Tuning a minibinder against a Bacillota nuclease

The surface this binder covers, on a putative pre-16S rRNA nuclease from Bacillota, takes in two loops and a helical face that mixes small hydrophobic side chains with arginines. The binder, 72 residues long, lays its second and third helices across it.

Target: MSLDLGDVRIGVAVSDTMGIVAGALETYRRRGDDSDFKHIADLIQAQNAGVVVIGLPLNMDGTKGPRALMAEEWGAKLAALTDAKVVYQDERLTTVTSERVLIESGMRREKRKNVIDRVAAAVILQTYLDNPLKLPL

Starting design: QLFNLEAMLAYIIENPGSPEDQLYNAAVLYEEAARLYREMERKGELSPEEIRAFKRKHRILVRVIIEAARNQ

All structures and binding changes here are computed, and none is measured. Each trial mutates the working design, the best binder so far, and is compared with it.

Q: In helix 2, binder Y37 hydrogen-bonds to target D16 and rests on V21. In helix 3, binder R70 hydrogen-bonds to target L93's backbone. What do Y37K and R70L do to binding?

A: Predicted strength falls sharply, and no reliable pose emerges. Leucine cannot make arginine's hydrogen bond and lysine lacks the ring, but either mutation could be responsible.

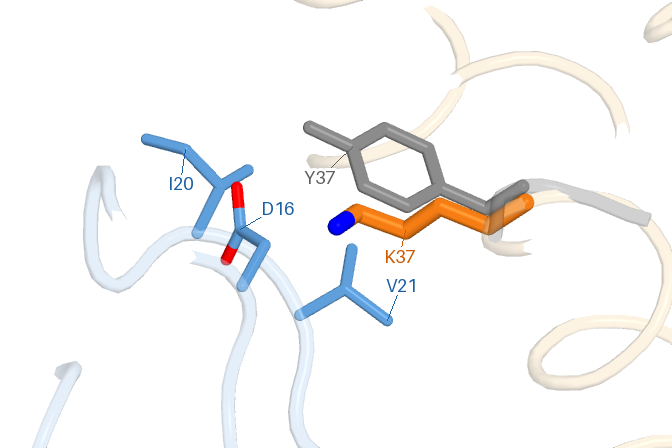
Y37K, overlaid on the earlier pose, near target D16, I20 and V21, with the old side chain gray, the new orange and target residues blue. Here and below, any dashes link polar atoms that lie close in one sampled model; only those that persist from model to model count as bonds in the text.

Q: Binder E20 grazes target R100, E104 and R112, while binder E31 forms a salt bridge with target R118. With E20M and E31P, is binding up, down or flat?

A: Far down in the prediction, with no dependable placement. Proline is the likelier culprit, since it removes the charge and tends to break helices.

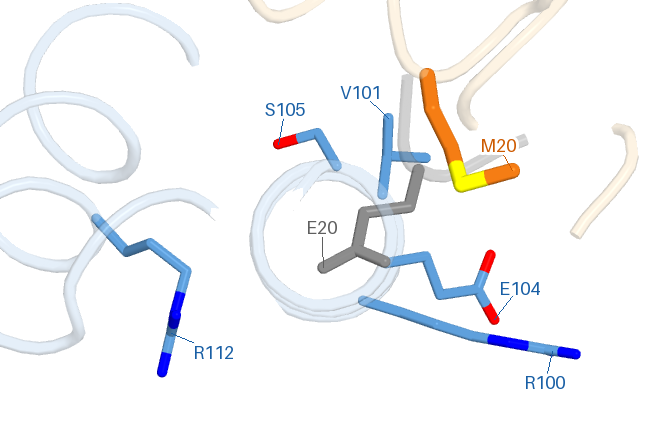
E20M beside target R100, E104 and R112.

Q: Binder Y24 lies against target R112 and V115, and binder E41 sits near a like charge, target D16. Would Y24L with E41K bind better or worse?

A: Much worse, by prediction, and the pose is uncertain. Lysine ought to suit an acidic neighbor, so suspicion leans toward losing the ring at 24.

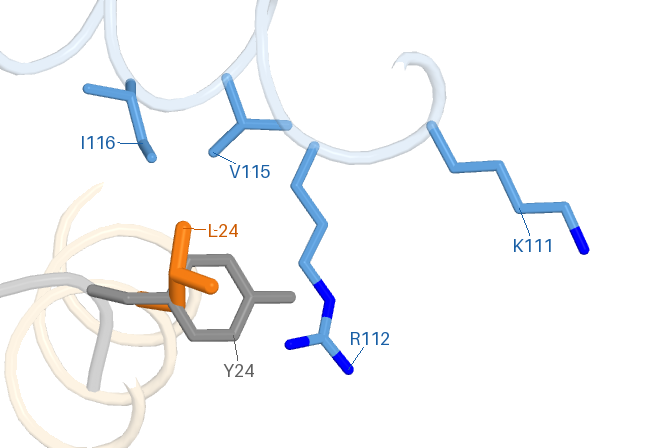
Y24L among target K111, R112, V115 and I116.

Q: Do E20S and E41Y, replacing that peripheral glutamate and the one beside target D16, leave binding better or worse?

A: Better, as modelled, and both join the working design. Binder S20 only brushes target R112, while Y41 packs against target D16 and M18 and hydrogen-bonds to T17. Trading repulsion for packing plausibly helps, though S20 may contribute.

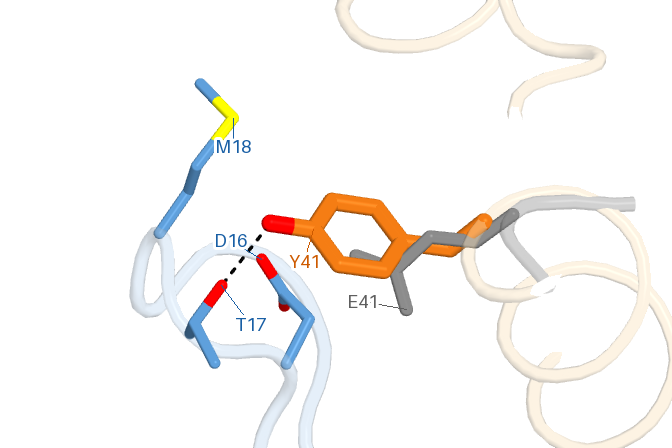
E41Y with target D16, T17 and M18.

Q: Binder I65, in helix 3, leans on target V96. What is the impact of I65Q?

A: Predicted binding weakens greatly, leaving no trustworthy pose. A polar amide probably fits this hydrophobic spot poorly.

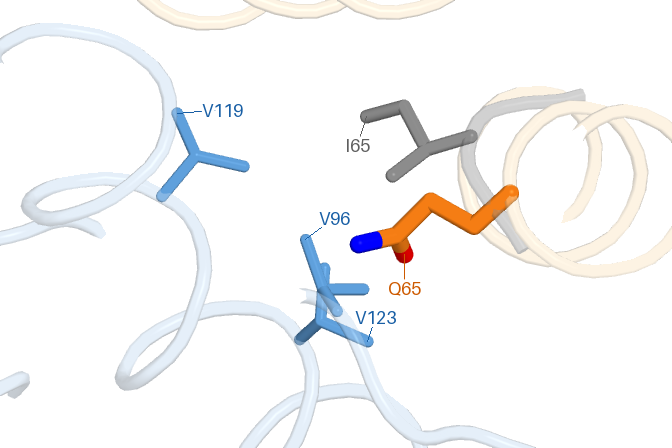
I65Q, overlaid on the earlier pose, near target V96, V119 and V123.

Q: Binder F54, also in helix 3, only skims target V21. Up, down or flat for F54Y?

A: Steeply down, in the calculation, with no convincing pose. So light a contact doesn't explain this; perhaps the added hydroxyl disturbs the binder's own packing.

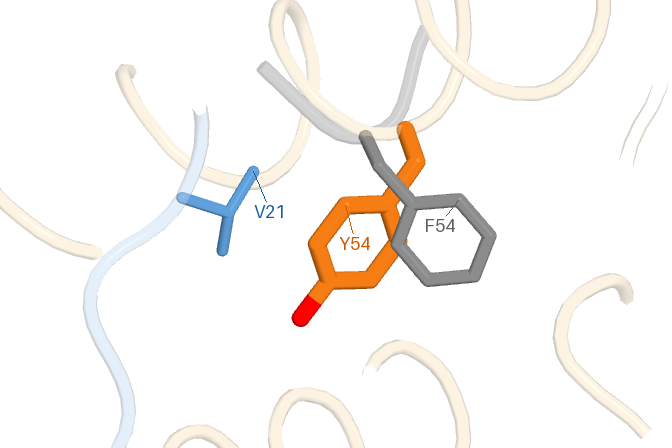
F54Y near target V21.

Q: Binder V62 sits against target Q126. Would V62D bind better or worse than the working design?

A: It is predicted to be far worse. The aspartate still touches target Q126 but brings negative charge near D130, and binder Y30 and Y37 lose their hydrogen bonds to the target. Repulsion may be shifting the interface.

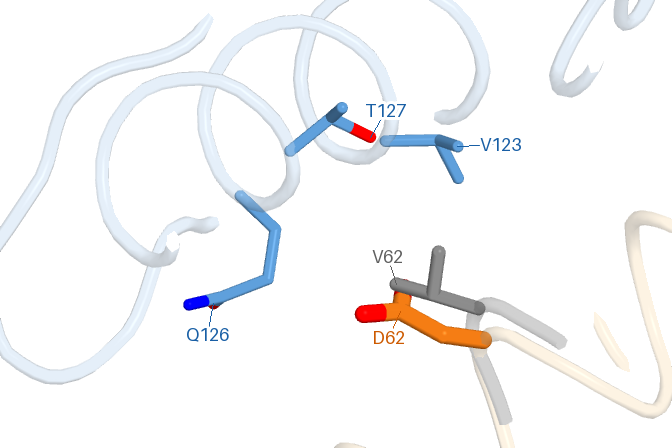
V62D with target V123, Q126 and T127.

Q: Binder I66 contacts target T94 and V123. Does I66L leave binding better or worse?

A: Neither; predicted binding is about equal, so isoleucine stays. Leucine keeps both contacts, suggesting some tolerance for shape here.

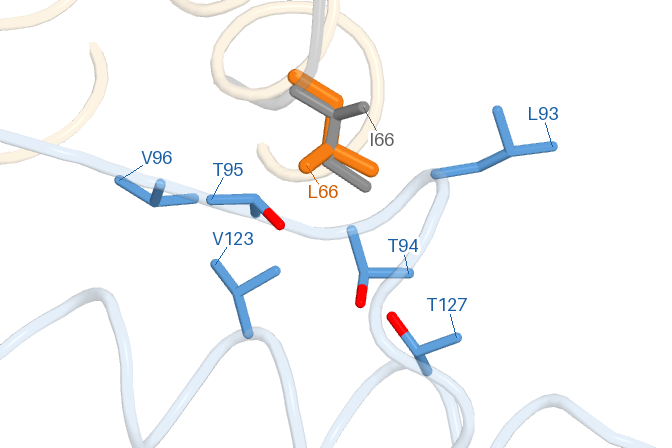
I66L near target L93, T94, V96 and V123.

Q: Binder Y41 spans target D16, T17 and M18. How does Y41L affect binding strength?

A: Computed strength decreases. Leucine touches only target D16, losing the M18 packing and the T17 hydrogen bond. Hydrophobicity alone seems insufficient here.

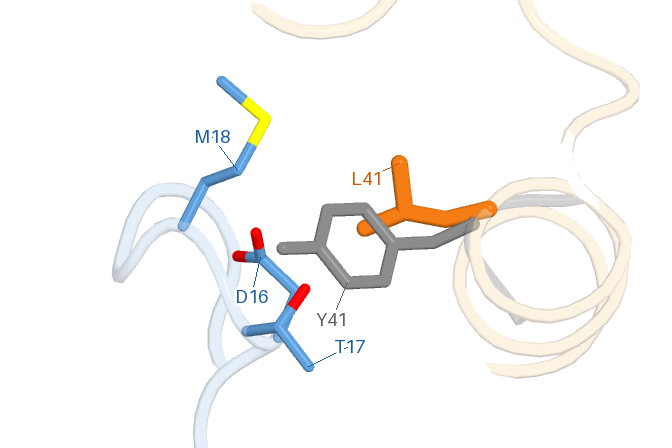
Y41L with target D16, T17 and M18.

Q: Binder Y30 packs against target V119 and A122 and hydrogen-bonds to Q126 and A22's backbone. Pair Y30F with Y41E, on the residue spanning target D16 to M18: up, down or flat?

A: Flat, by prediction, and neither is kept. Binder F30 retains the packing without the hydrogen bonds, while binder H58 picks up target A22's backbone. E41 again faces target D16's charge but hydrogen-bonds to T17, which may compensate. The earlier gain may therefore owe something to S20.

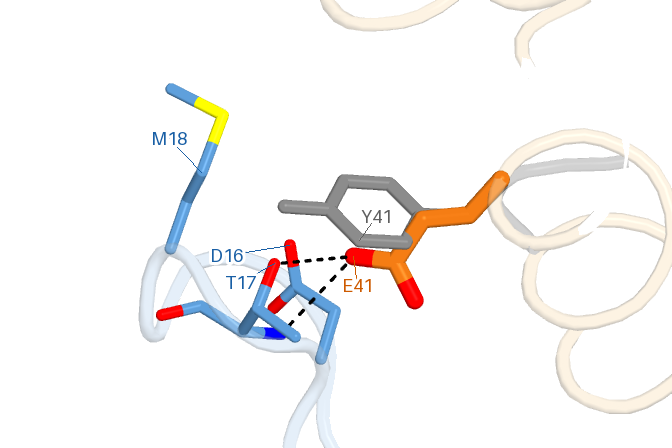
Y41E with target D16, T17 and M18.

Q: Binder Y24 covers target R112 and V115, and binder V28 lightly touches that same valine. Would Y24N with V28L bind better or worse?

A: Far worse in the model, which finds no reliable pose. Both variants lacking the ring at 24 fare badly, hinting that its broad face matters, though each carries a second mutation.

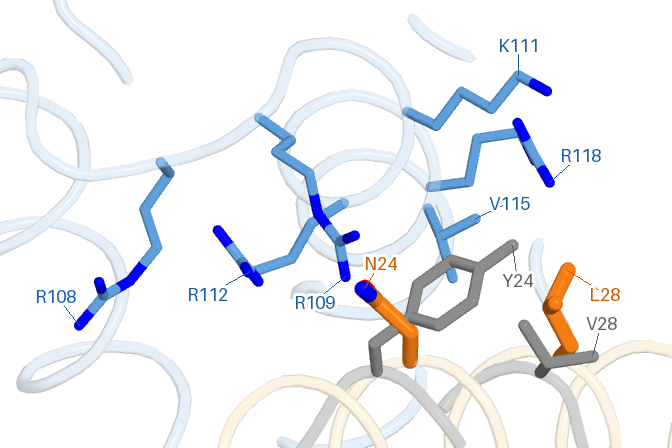
Y24N and V28L near target K111, R112, V115 and R118.

Q: Binder A33, in helix 2, has no consistent target contact, and binder K55, in helix 3, rests on target I20. Do A33S and K55R leave binding better or worse?

A: Better, as computed, and both are carried forward. S33 still lacks steady contact, R55 still rests on target I20, and binder Y30 adds packing against target A22. These small changes don't reveal which mutation helps.

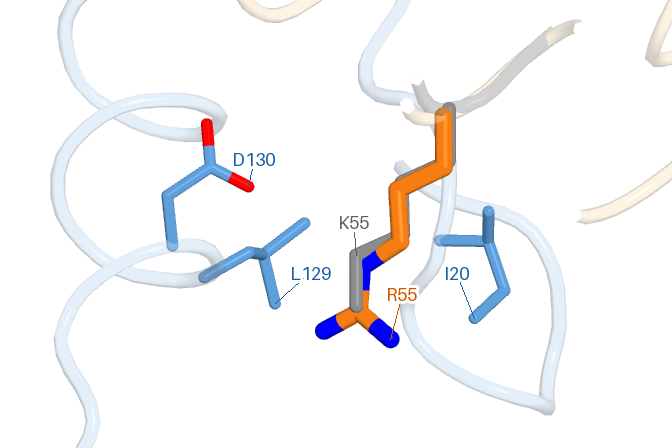
K55R with target I20, L129 and D130.

Q: Binder Q72, the terminal residue, hydrogen-bonds to target T97's backbone and lies against R100. What does Q72Y do to binding?

A: Predicted strength drops heavily. Tyrosine packs against target R100 and V101 and hydrogen-bonds with R100, but loses T97. That loss may matter, though the contacts hardly account for so large a fall.

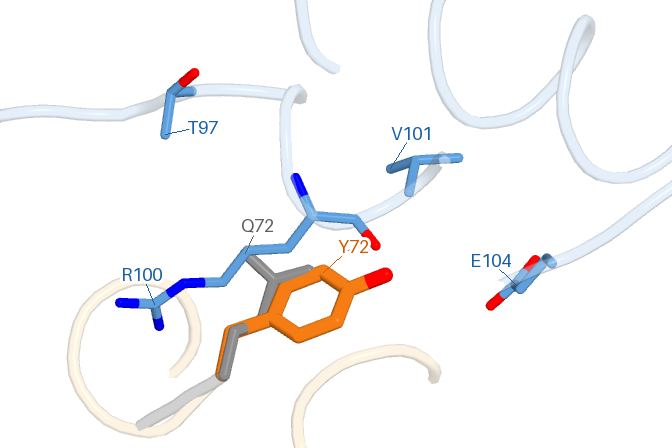
Q72Y with target T97, R100, V101 and E104.

Q: Binder H58 touches target V21, and binder Y41 covers target D16 to M18. Up, down or flat for Y41E with H58F?

A: Down, in the prediction. F58 keeps the target V21 contact, while E41 sits near D16's charge, this time without bonding to T17. Uncompensated repulsion could be the cause, but so could losing the polar histidine.

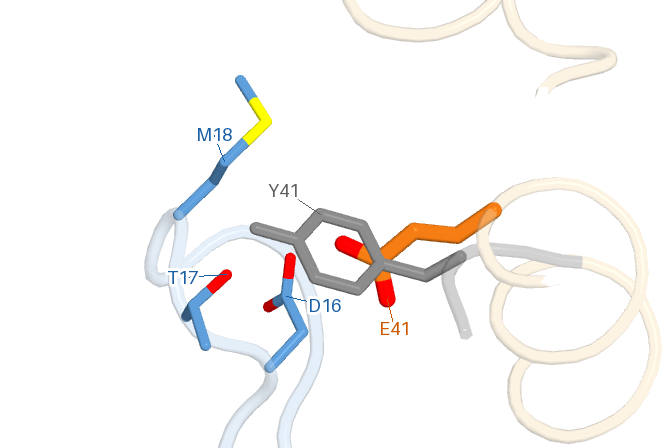
Y41E beside target D16, T17 and M18.

Q: Binder E31 pairs with target R118, and binder I65 meets target V96. Would E31I with I65Y bind better or worse?

A: Much worse, as modelled, with no credible placement. The salt bridge becomes impossible, and tyrosine may be too bulky at 65; the two effects can't be separated.

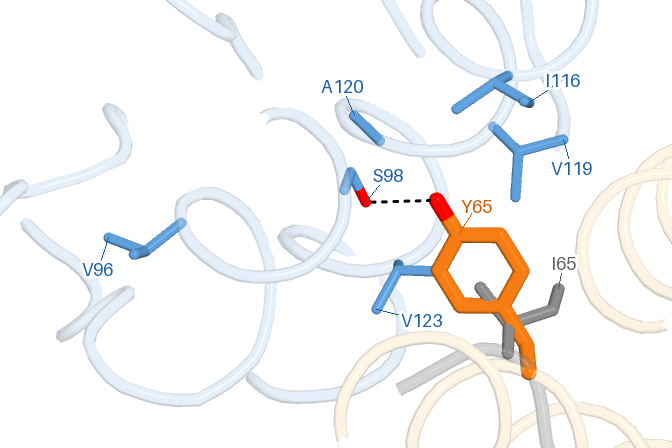
I65Y among target V96, I116, V119 and V123.

Q: Does I66T, at the binder residue touching target T94 and V123, leave binding better or worse?

A: Better, by prediction, and it is kept. Threonine holds on to target T94 and gives up V123. A smaller, more polar side chain may suit this spot, but no new contact explains the gain.

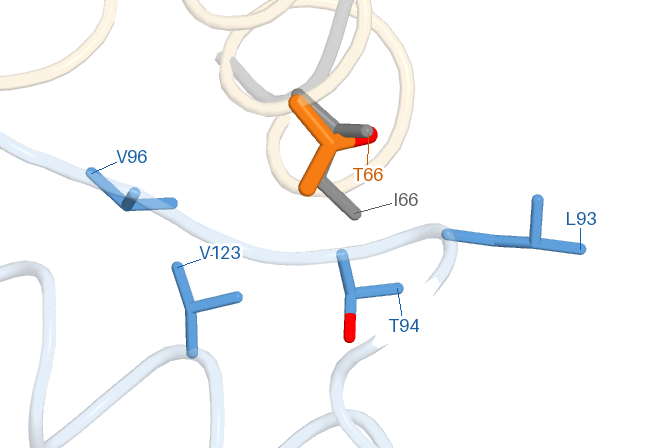
I66T with target L93, T94, V96 and V123.

The best design carries E20S, A33S, E41Y, K55R and I66T. It has a confidently modelled interface and is predicted to bind far better than the start.

Final design: QLFNLEAMLAYIIENPGSPSDQLYNAAVLYEESARLYREMYRKGELSPEEIRAFRRKHRILVRVITEAARNQ

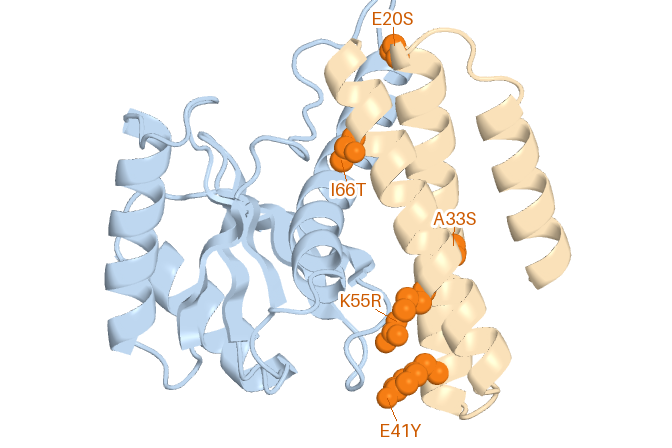
The final complex, target pale blue and binder pale orange, with changed side chains as orange spheres.

The predictions favor a helix 2 rich in aromatics: Y24 over target R112 and V115, a ring at 30 against target V119 and A122, and Y37 and Y41 on the target's D16 loop. Binder D21 and E31 supply acids for target R112 and R118. Support for Y24, E31 and Y37 comes from paired mutations, and D21 is untested.

In helix 3, they favor phenylalanine at 54, uncharged valine at 62, compact hydrophobic isoleucine at 65 against target V96, and threonine at 66 beside target T94, followed by glutamine at the terminus. They disfavor an acid near target D130, leucine at 41, an amide at 65, and tyrosine at 54 or 72. An acid beside target D16 is tolerated at best.